An arginine, with its long, positively charged side chain, marks the site on this target, a CopC domain-containing protein from Acidiphilium. It shares a surface of strands with histidines and valines, and a nearby loop adds a phenylalanine. The binder is a nanobody (VHH). Binding has not been measured, and every structure and outcome here comes from a predictive model.

Target sequence: MRKSLKSASVIAALLAVPVSAMAHAYPAHETPPSGAVLKQLPGEVSITFTETINRHFSGIVVQGPNGKTVSHGINRLARNNPKTLIIHLRRSNRAGRYTVVWHALASDGHRTHGRYSFQVTP

Starting binder sequence: QVQLQESGGGLVQAGGSLRLSCAASGSISSFLYVGWYRQAPGKQRELVAVINRLHAYFADSVKGRFTISRDNAKNTVYLQMDSLRPEDTAVYYCNALDNENYHRSYWGQGTQVTVSS

Modelled complex:
Amino acid sequence: MRKSLKSASVIAALLAVPVSAMAHAYPAHETPPSGAVLKQLPGEVSITFTETINRHFSGIVVQGPNGKTVSHGINRLARNNPKTLIIHLRRSNRAGRYTVVWHALASDGHRTHGRYSFQVTP
Amino acid sequence: QVQLQESGGGLVQAGGSLRLSCAASGSISSFLYVGWYRQAPGKQRELVAVINRLHAYFADSVKGRFTISRDNAKNTVYLQMDSLRPEDTAVYYCNALDNENYHRSYWGQGTQVTVSS
Repeated sequence: MRKSLKSASVIAALLAVPVSAMAHAYPAHETPPSGAVLKQLPGEVSITFTETINRHFSGIVVQGPNGKTVSHGINRLARNNPKTLIIHLRRSNRAGRYTVVWHALASDGHRTHGRYSFQVTP
Repeated sequence: QVQLQESGGGLVQAGGSLRLSCAASGSISSFLYVGWYRQAPGKQRELVAVINRLHAYFADSVKGRFTISRDNAKNTVYLQMDSLRPEDTAVYYCNALDNENYHRSYWGQGTQVTVSS
């Protein structure tokens, strides 16, 4: 005897939405962009993510060509964009590759992380 | 080299409580945050709760029923699970994100929680 409980309210037809693309926060725009070649170090780095993020569990660190951290202060959201995370950089004229390391907690609970780089010319 | 060891899982009746522990073998101060995930059979692993020095986050399905805390002296994070439901049945995993290396996360082996009706 096979019995199934049938109820209209259990149509938790979870909308089989692929959890991957809609649930994860990845960089959509970076300032400076990944792979950028700049004449001088900007005063800040920002990342606009594909999803709204939780600022208490998201962050950006920037490392200079010598491996030392050049970012400082508190990671903050842009005032009118809850998808944009910002960090200030210390002033430096050191040329070379700068590495941006990031992690994010999307508002739906998924965690992502990654890194990219830009260069500053002599 | 950091290892995470979960404990406190088991069989409990609906409405009951369990406390999970996640003990770290190294300095817990090297983590940006520590959290709990769970995976039920045939489902993807999902975040349950996460804590850092100042804040906690909870999945909507557990808000008001679960609490998370840390004991820095014991290098341990606790998940207190109250008002348990059969849907909470899963393997629960501890996860920690390295403060010095954002790309390094550490996972425990998991502890089974089974909630019977």

Numbering runs sequentially along each chain and follows no antibody scheme. All substitutions are in the binder, and each mutant is built on and compared with the template, the best design up to that point.

Once Y33K is adopted, the binder is predicted to hold the target far more loosely. Tyr33, in CDR1, lies against target Phe57 and Arg111, whereas the lysine mutant cannot be placed with confidence. Repulsion between lysine and Arg111 is a plausible cause. The starting design remains the template.

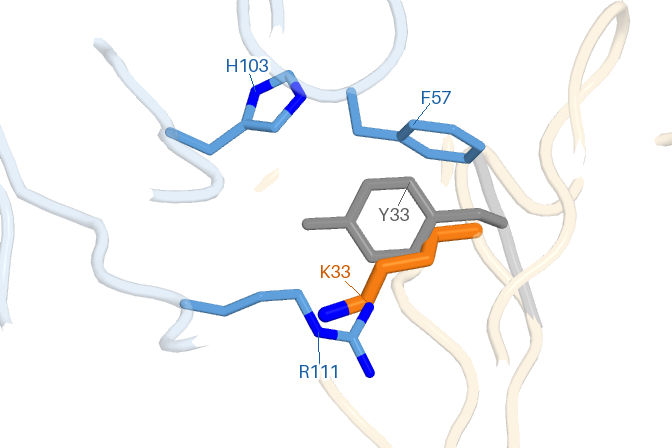
Y33K overlaid on the template's pose near target Phe57, His103 and Arg111, with the old side chain gray, the new one orange and target residues blue. The close-ups each come from a single predicted structure, whose polar contacts are dashed; the discussion ignores those that don't recur across predictions.

According to the model, A56T likely has no effect on binding. Alanine at this CDR2 position only grazes target Phe57, and threonine does the same, so the added hydroxyl and methyl groups seem to find no use. The template keeps alanine.

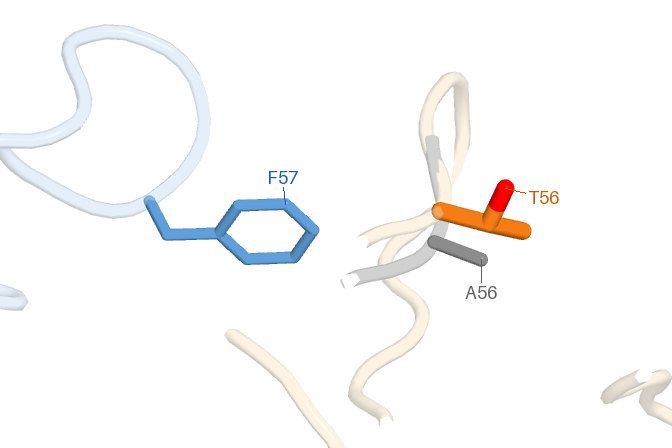
A56T beside target Phe57.

Y33E produces tighter predicted binding. Like tyrosine, glutamate rests against target Phe57, but it also forms a salt bridge with target Arg111 and a hydrogen bond to target His103. Set against the lysine result, this suggests that the position rewards a charge complementary to the arginine. This mutant becomes the template.

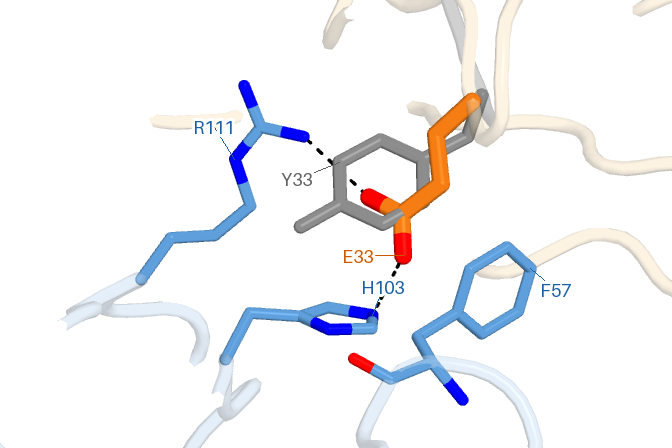
Y33E among target Phe57, His103 and Arg111.

If E33D, V50M, A56M and H103L were made together, binding would probably be unaffected. The shorter Asp33 keeps the Arg111 salt bridge and the Phe57 contact but loses the hydrogen bond to target His103. In CDR2, Met50 extends valine's contact with Phe57 to Arg111, Met56 stays peripheral, and binder Tyr57 leaves target Gly109. In CDR3, binder His103 had met target Val101, His113, Gly114 and Arg115, hydrogen bonding to the Gly114 backbone; leucine only brushes Arg115. Gains and losses may cancel, and the template is unchanged.

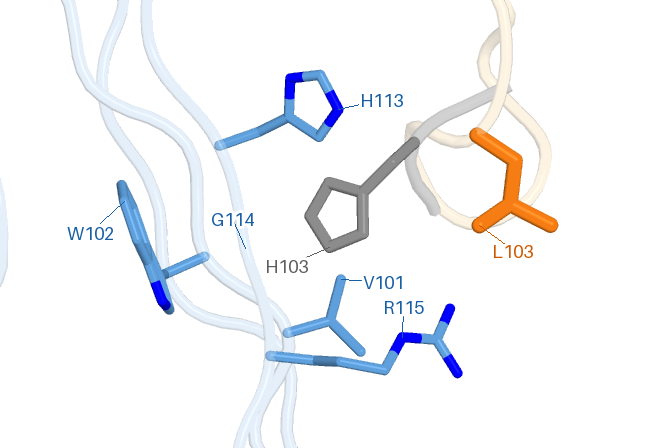
H103L near target Val101, His113, Gly114 and Arg115.

Consider A56T again, now alongside Glu33. Relative to the template, predicted affinity is neither raised nor lowered. Both side chains again sit at the margin of target Phe57, and alanine is retained.

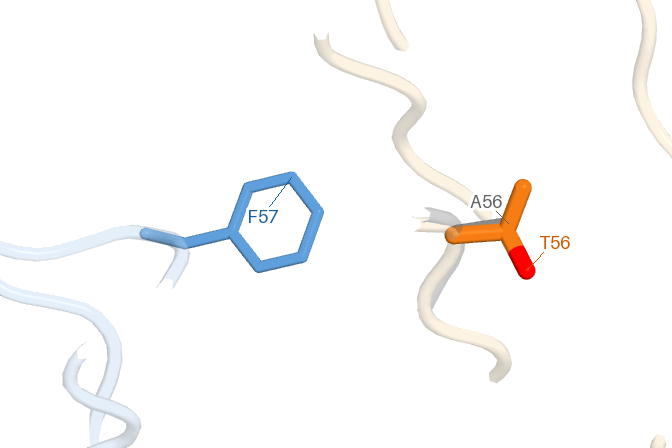
A56T beside target Phe57, with the template overlaid on the mutant's pose.

With N52F in place, the binder is expected to bind as before. Asn52, in CDR2, contacts target Phe57 and hydrogen bonds to the backbone of target His56; phenylalanine keeps only the Phe57 contact. Binder Tyr37 and Asn95 lose their hydrogen bonds to target Arg111, while binder Tyr57 gains one to the target Gly109 backbone. That bond and the larger nonpolar surface may offset the losses. Asn52 stays.

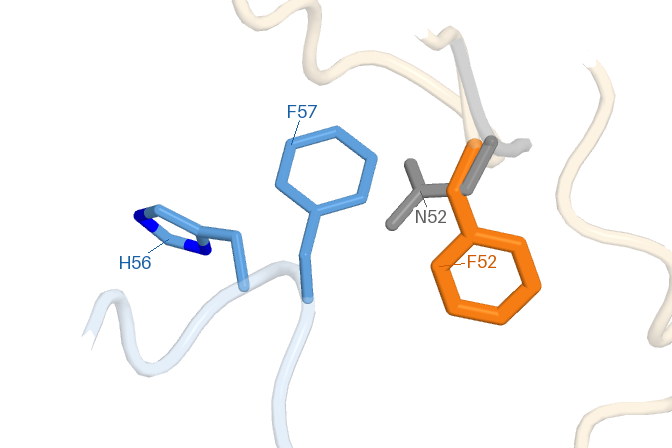
N52F with target His56 and Phe57.

The model indicates that I51V, A56F, Y102L and H103N together likely diminish binding. Positions 51 and 56 remain at the edge of target Phe57. In CDR3, Leu102 preserves tyrosine's contacts with target Val61 and Val101 and adds target His103. Asn103, however, gives up histidine's packing and its bond to the target Gly114 backbone, and binder Asn95 releases Arg111. No single substitution can be blamed, and none is kept.

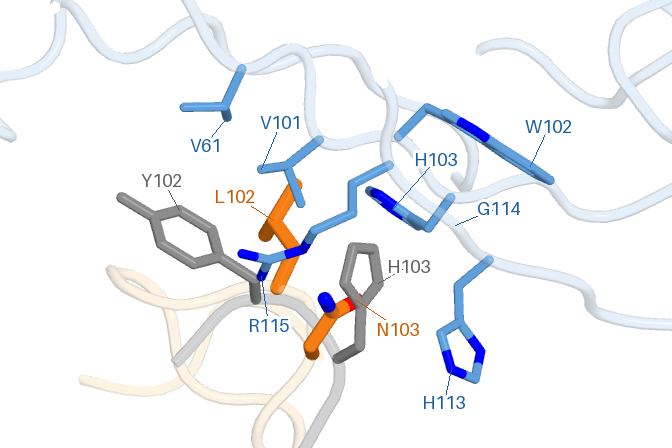
Y102L and H103N near target Val61, Val101, His103, His113 and Arg115.

Combining N52Q, Y57I, N95L and Y102L produces much weaker predicted binding. In the template, Asn52 and Asn95 hydrogen bond to target His56 and Arg111, Tyr57 covers target Phe57, Leu105 and Gly109, and Tyr102 covers the two target valines. The mutant has no reliable pose, so its contacts are unknown. Disturbing CDR2 and CDR3 together may remove too much support, and the template stands.

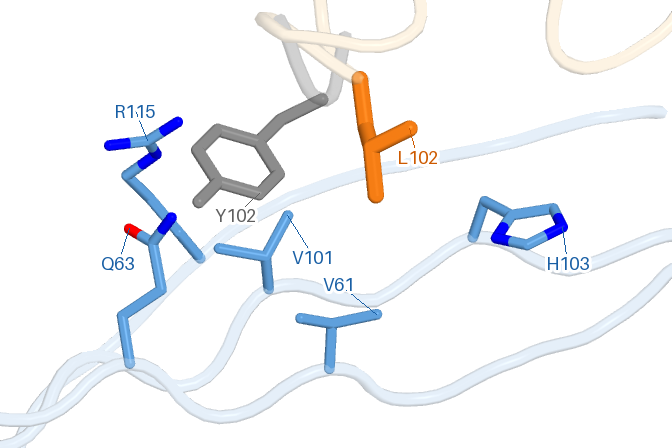
Y102L overlaid on the template's pose near target Val61, Val101 and His103.

If Y57S were made, binding would probably be compromised. The binder's tyrosine spans target Phe57, Leu105 and Gly109, while serine reaches only Phe57. A large ring appears better able to cover this nonpolar patch than a short polar side chain. Tyr57 is retained.

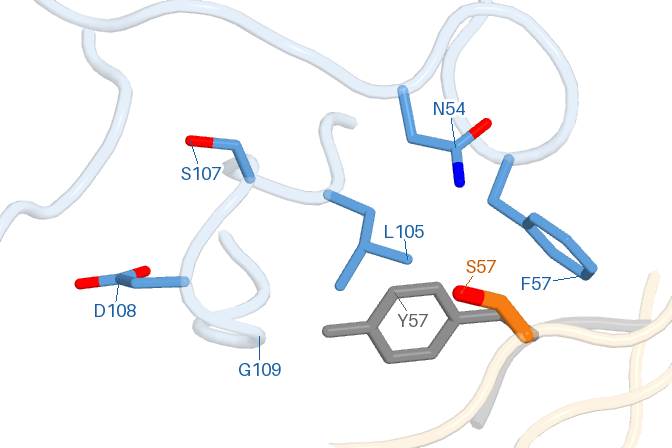
Y57S with target Asn54, Phe57, Leu105 and Gly109.

The mutant S105E has a higher predicted affinity than the template. Ser105, in CDR3, makes no persistent contact, and glutamate just reaches target His113. So light a touch hardly explains the gain, although a negative charge may suit a surface bearing histidines and arginines. Glu105 joins Glu33 in the template.

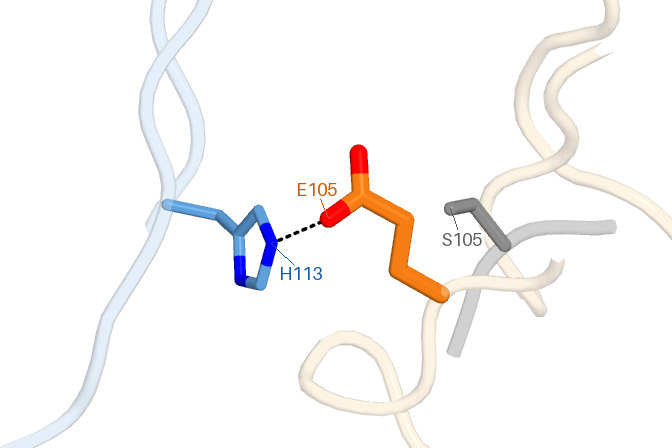
S105E beside target His113.

Once N101G is introduced, the modelled binder holds the target as before. Asn101, in CDR3, skims target Val101 and Arg115, and glycine skims target Gln63 and Val101. The side chain seems to contribute little, and the template is left as it is.

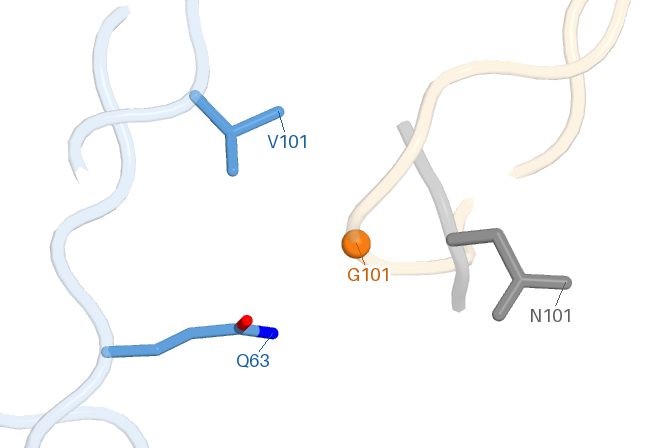
N101G near target Gln63 and Val101.

By the model's account, A56L likely weakens binding. Leucine, like alanine, has only marginal contact with target Phe57, and binder Tyr57 loses contact with target Gly109. That loss also occurred in the neutral mutant containing Met56, so the contacts leave the decline unexplained. Ala56 remains.

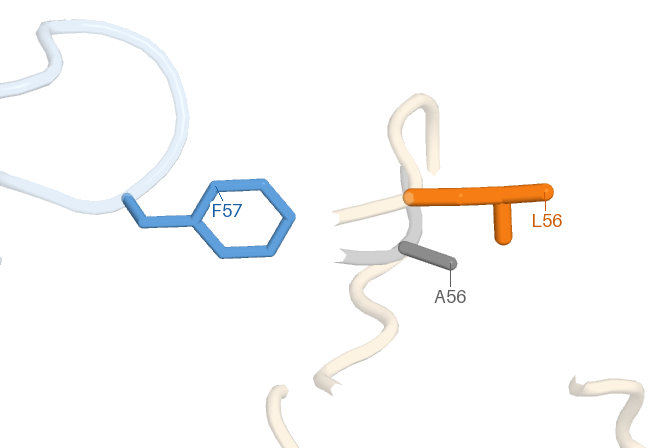
A56L beside target Phe57.

The set E33I, N52V, L97V and E100Y yields far weaker predicted binding, with no dependable pose. Isoleucine cannot reproduce the Glu33 salt bridge to target Arg111, nor can valine supply the Asn52 side-chain bond to target His56. In CDR3, Leu97 had rested on target His103, while Glu100 had no regular partner. The missing charge at position 33 is a likely contributor, though it is not isolated here. The template is unchanged.

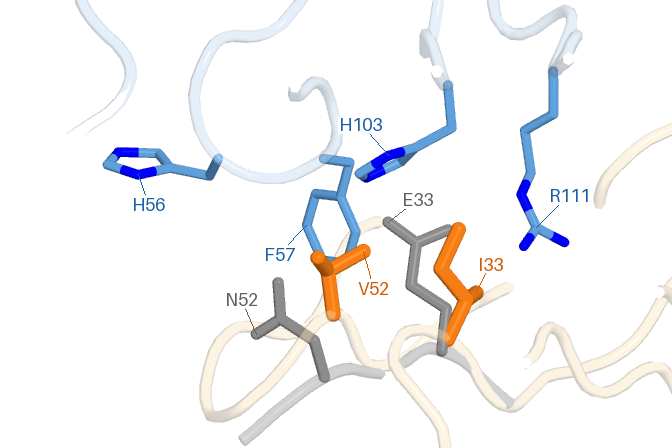
E33I and N52V overlaid on the template's pose near target His56, Phe57, His103 and Arg111.

Were H55Y, N99L, E100I and H103G made together, binding would probably improve. In CDR2, Tyr55 lies against target His56 and Phe57 as histidine did, but without its hydrogen bond. Positions 99 and 100 have no lasting target contact before or after. Binder His103, which bonds to target Arg115 in this template, gives way to a glycine whose backbone bonds to target His113, and binder Tyr57 leaves Gly109. Glycine may let CDR3 settle closer to the strand, but credit belongs to the set, and all four substitutions enter the template.

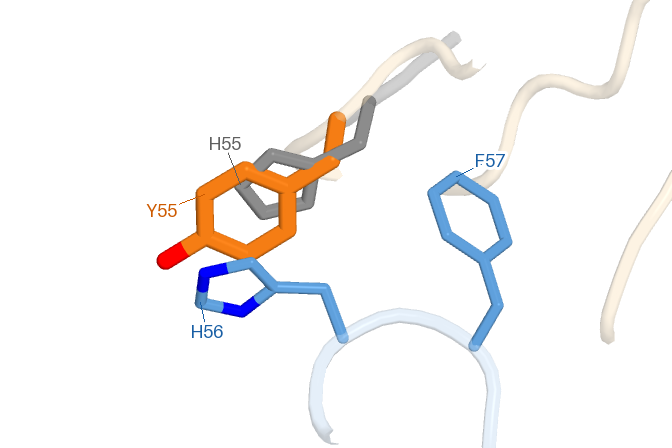
H55Y with target His56 and Phe57.

Consider E33Y, Y55F, Y57D and G103T together. Predicted affinity falls far below that of the template. Tyr33 touches target Phe57 and Arg111 but forfeits the salt bridge and the bond to target His103. Asp57 exchanges packing on target Phe57 and Leu105 for a hydrogen bond to target Asn54. Phe55 keeps tyrosine's contacts, and Thr103 leans on target His113 without the backbone bond. In the framework, Leu47 shifts from target Arg111 to Gly109, whose backbone gains a bond to Tyr37. The earlier single mutants point to positions 33 and 57 as likely causes. Nothing is carried forward.

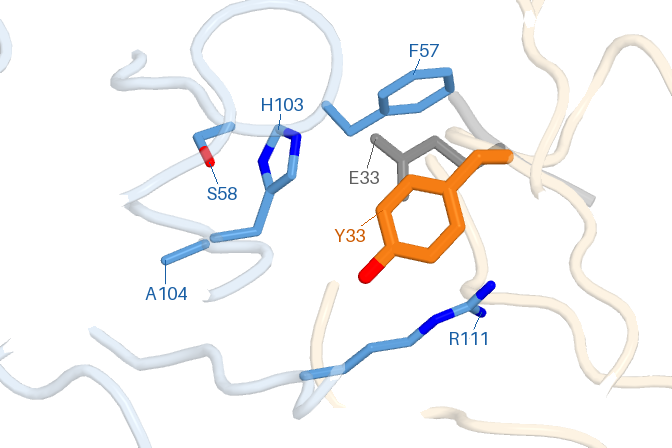
E33Y with target Phe57, His103 and Arg111.

With L32R, Y102R, G103L and E105L adopted, the binder is predicted to bind much more loosely. Arg32, in CDR1, loses leucine's contact with target His103. Tyr102 had covered target Val61 and Val101 and bonded through its backbone to target Arg115; arginine only grazes Val101. Binder Leu103 loses the backbone bond to target His113, though binder Leu105 rests on that histidine as glutamate now does, and binder Tyr57 regains Gly109. Lost packing and added positive charge near the target's arginines may both contribute. The template is retained.

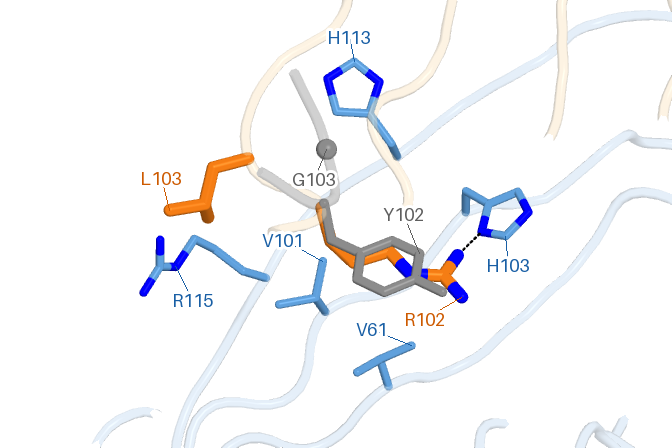
Y102R and G103L near target Val61, Val101, His113 and Arg115.

The best design overall carries Y33E, H55Y, N99L, E100I, H103G and S105E. It is predicted to bind far better than the starting design, with moderate confidence in the modelled interface.

Final binder sequence: QVQLQESGGGLVQAGGSLRLSCAASGSISSFLEVGWYRQAPGKQRELVAVINRLYAYFADSVKGRFTISRDNAKNTVYLQMDSLRPEDTAVYYCNALDLINYGREYWGQGTQVTVSS

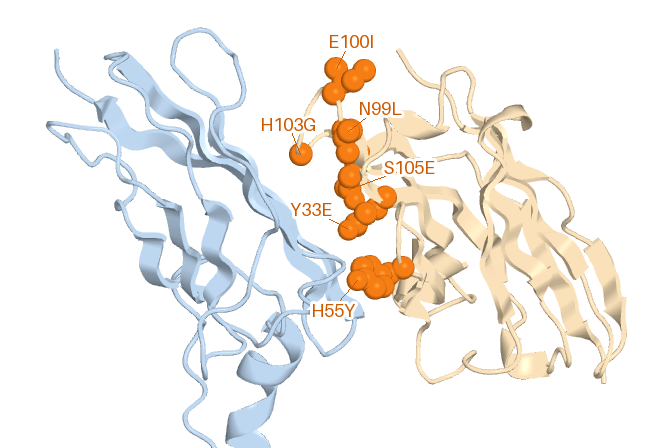
The final complex, with the target pale blue, the binder pale orange and side chains that differ from the start shown as orange spheres.

The predictions favor a binder organized around target Arg111 and Phe57. Position 33 is best served by glutamate, which pairs with Arg111, touches Phe57 and bonds to target His103; aspartate is tolerated in one combination. Binder Tyr37, Leu47 and Asn95 also surround the arginine. Target Phe57 is enclosed by binder Val50, Asn52, Tyr55 and Tyr57, with a large ring favored at 57 to reach target Leu105. Along the strands, binder Leu32 and Leu97 provide nonpolar contact with target His103, and Tyr102 covers the valines. Glutamate is favored over serine at binder position 105, while Gly103 and Tyr55 are supported only as part of a group.

The predictions disfavor lysine at position 33 or the loss of its acid, short polar residues at 57, and leucine at 56, where no replacement improves on alanine. Arginines at 32 and 102 also appear unwelcome, although they are tested only together with other substitutions.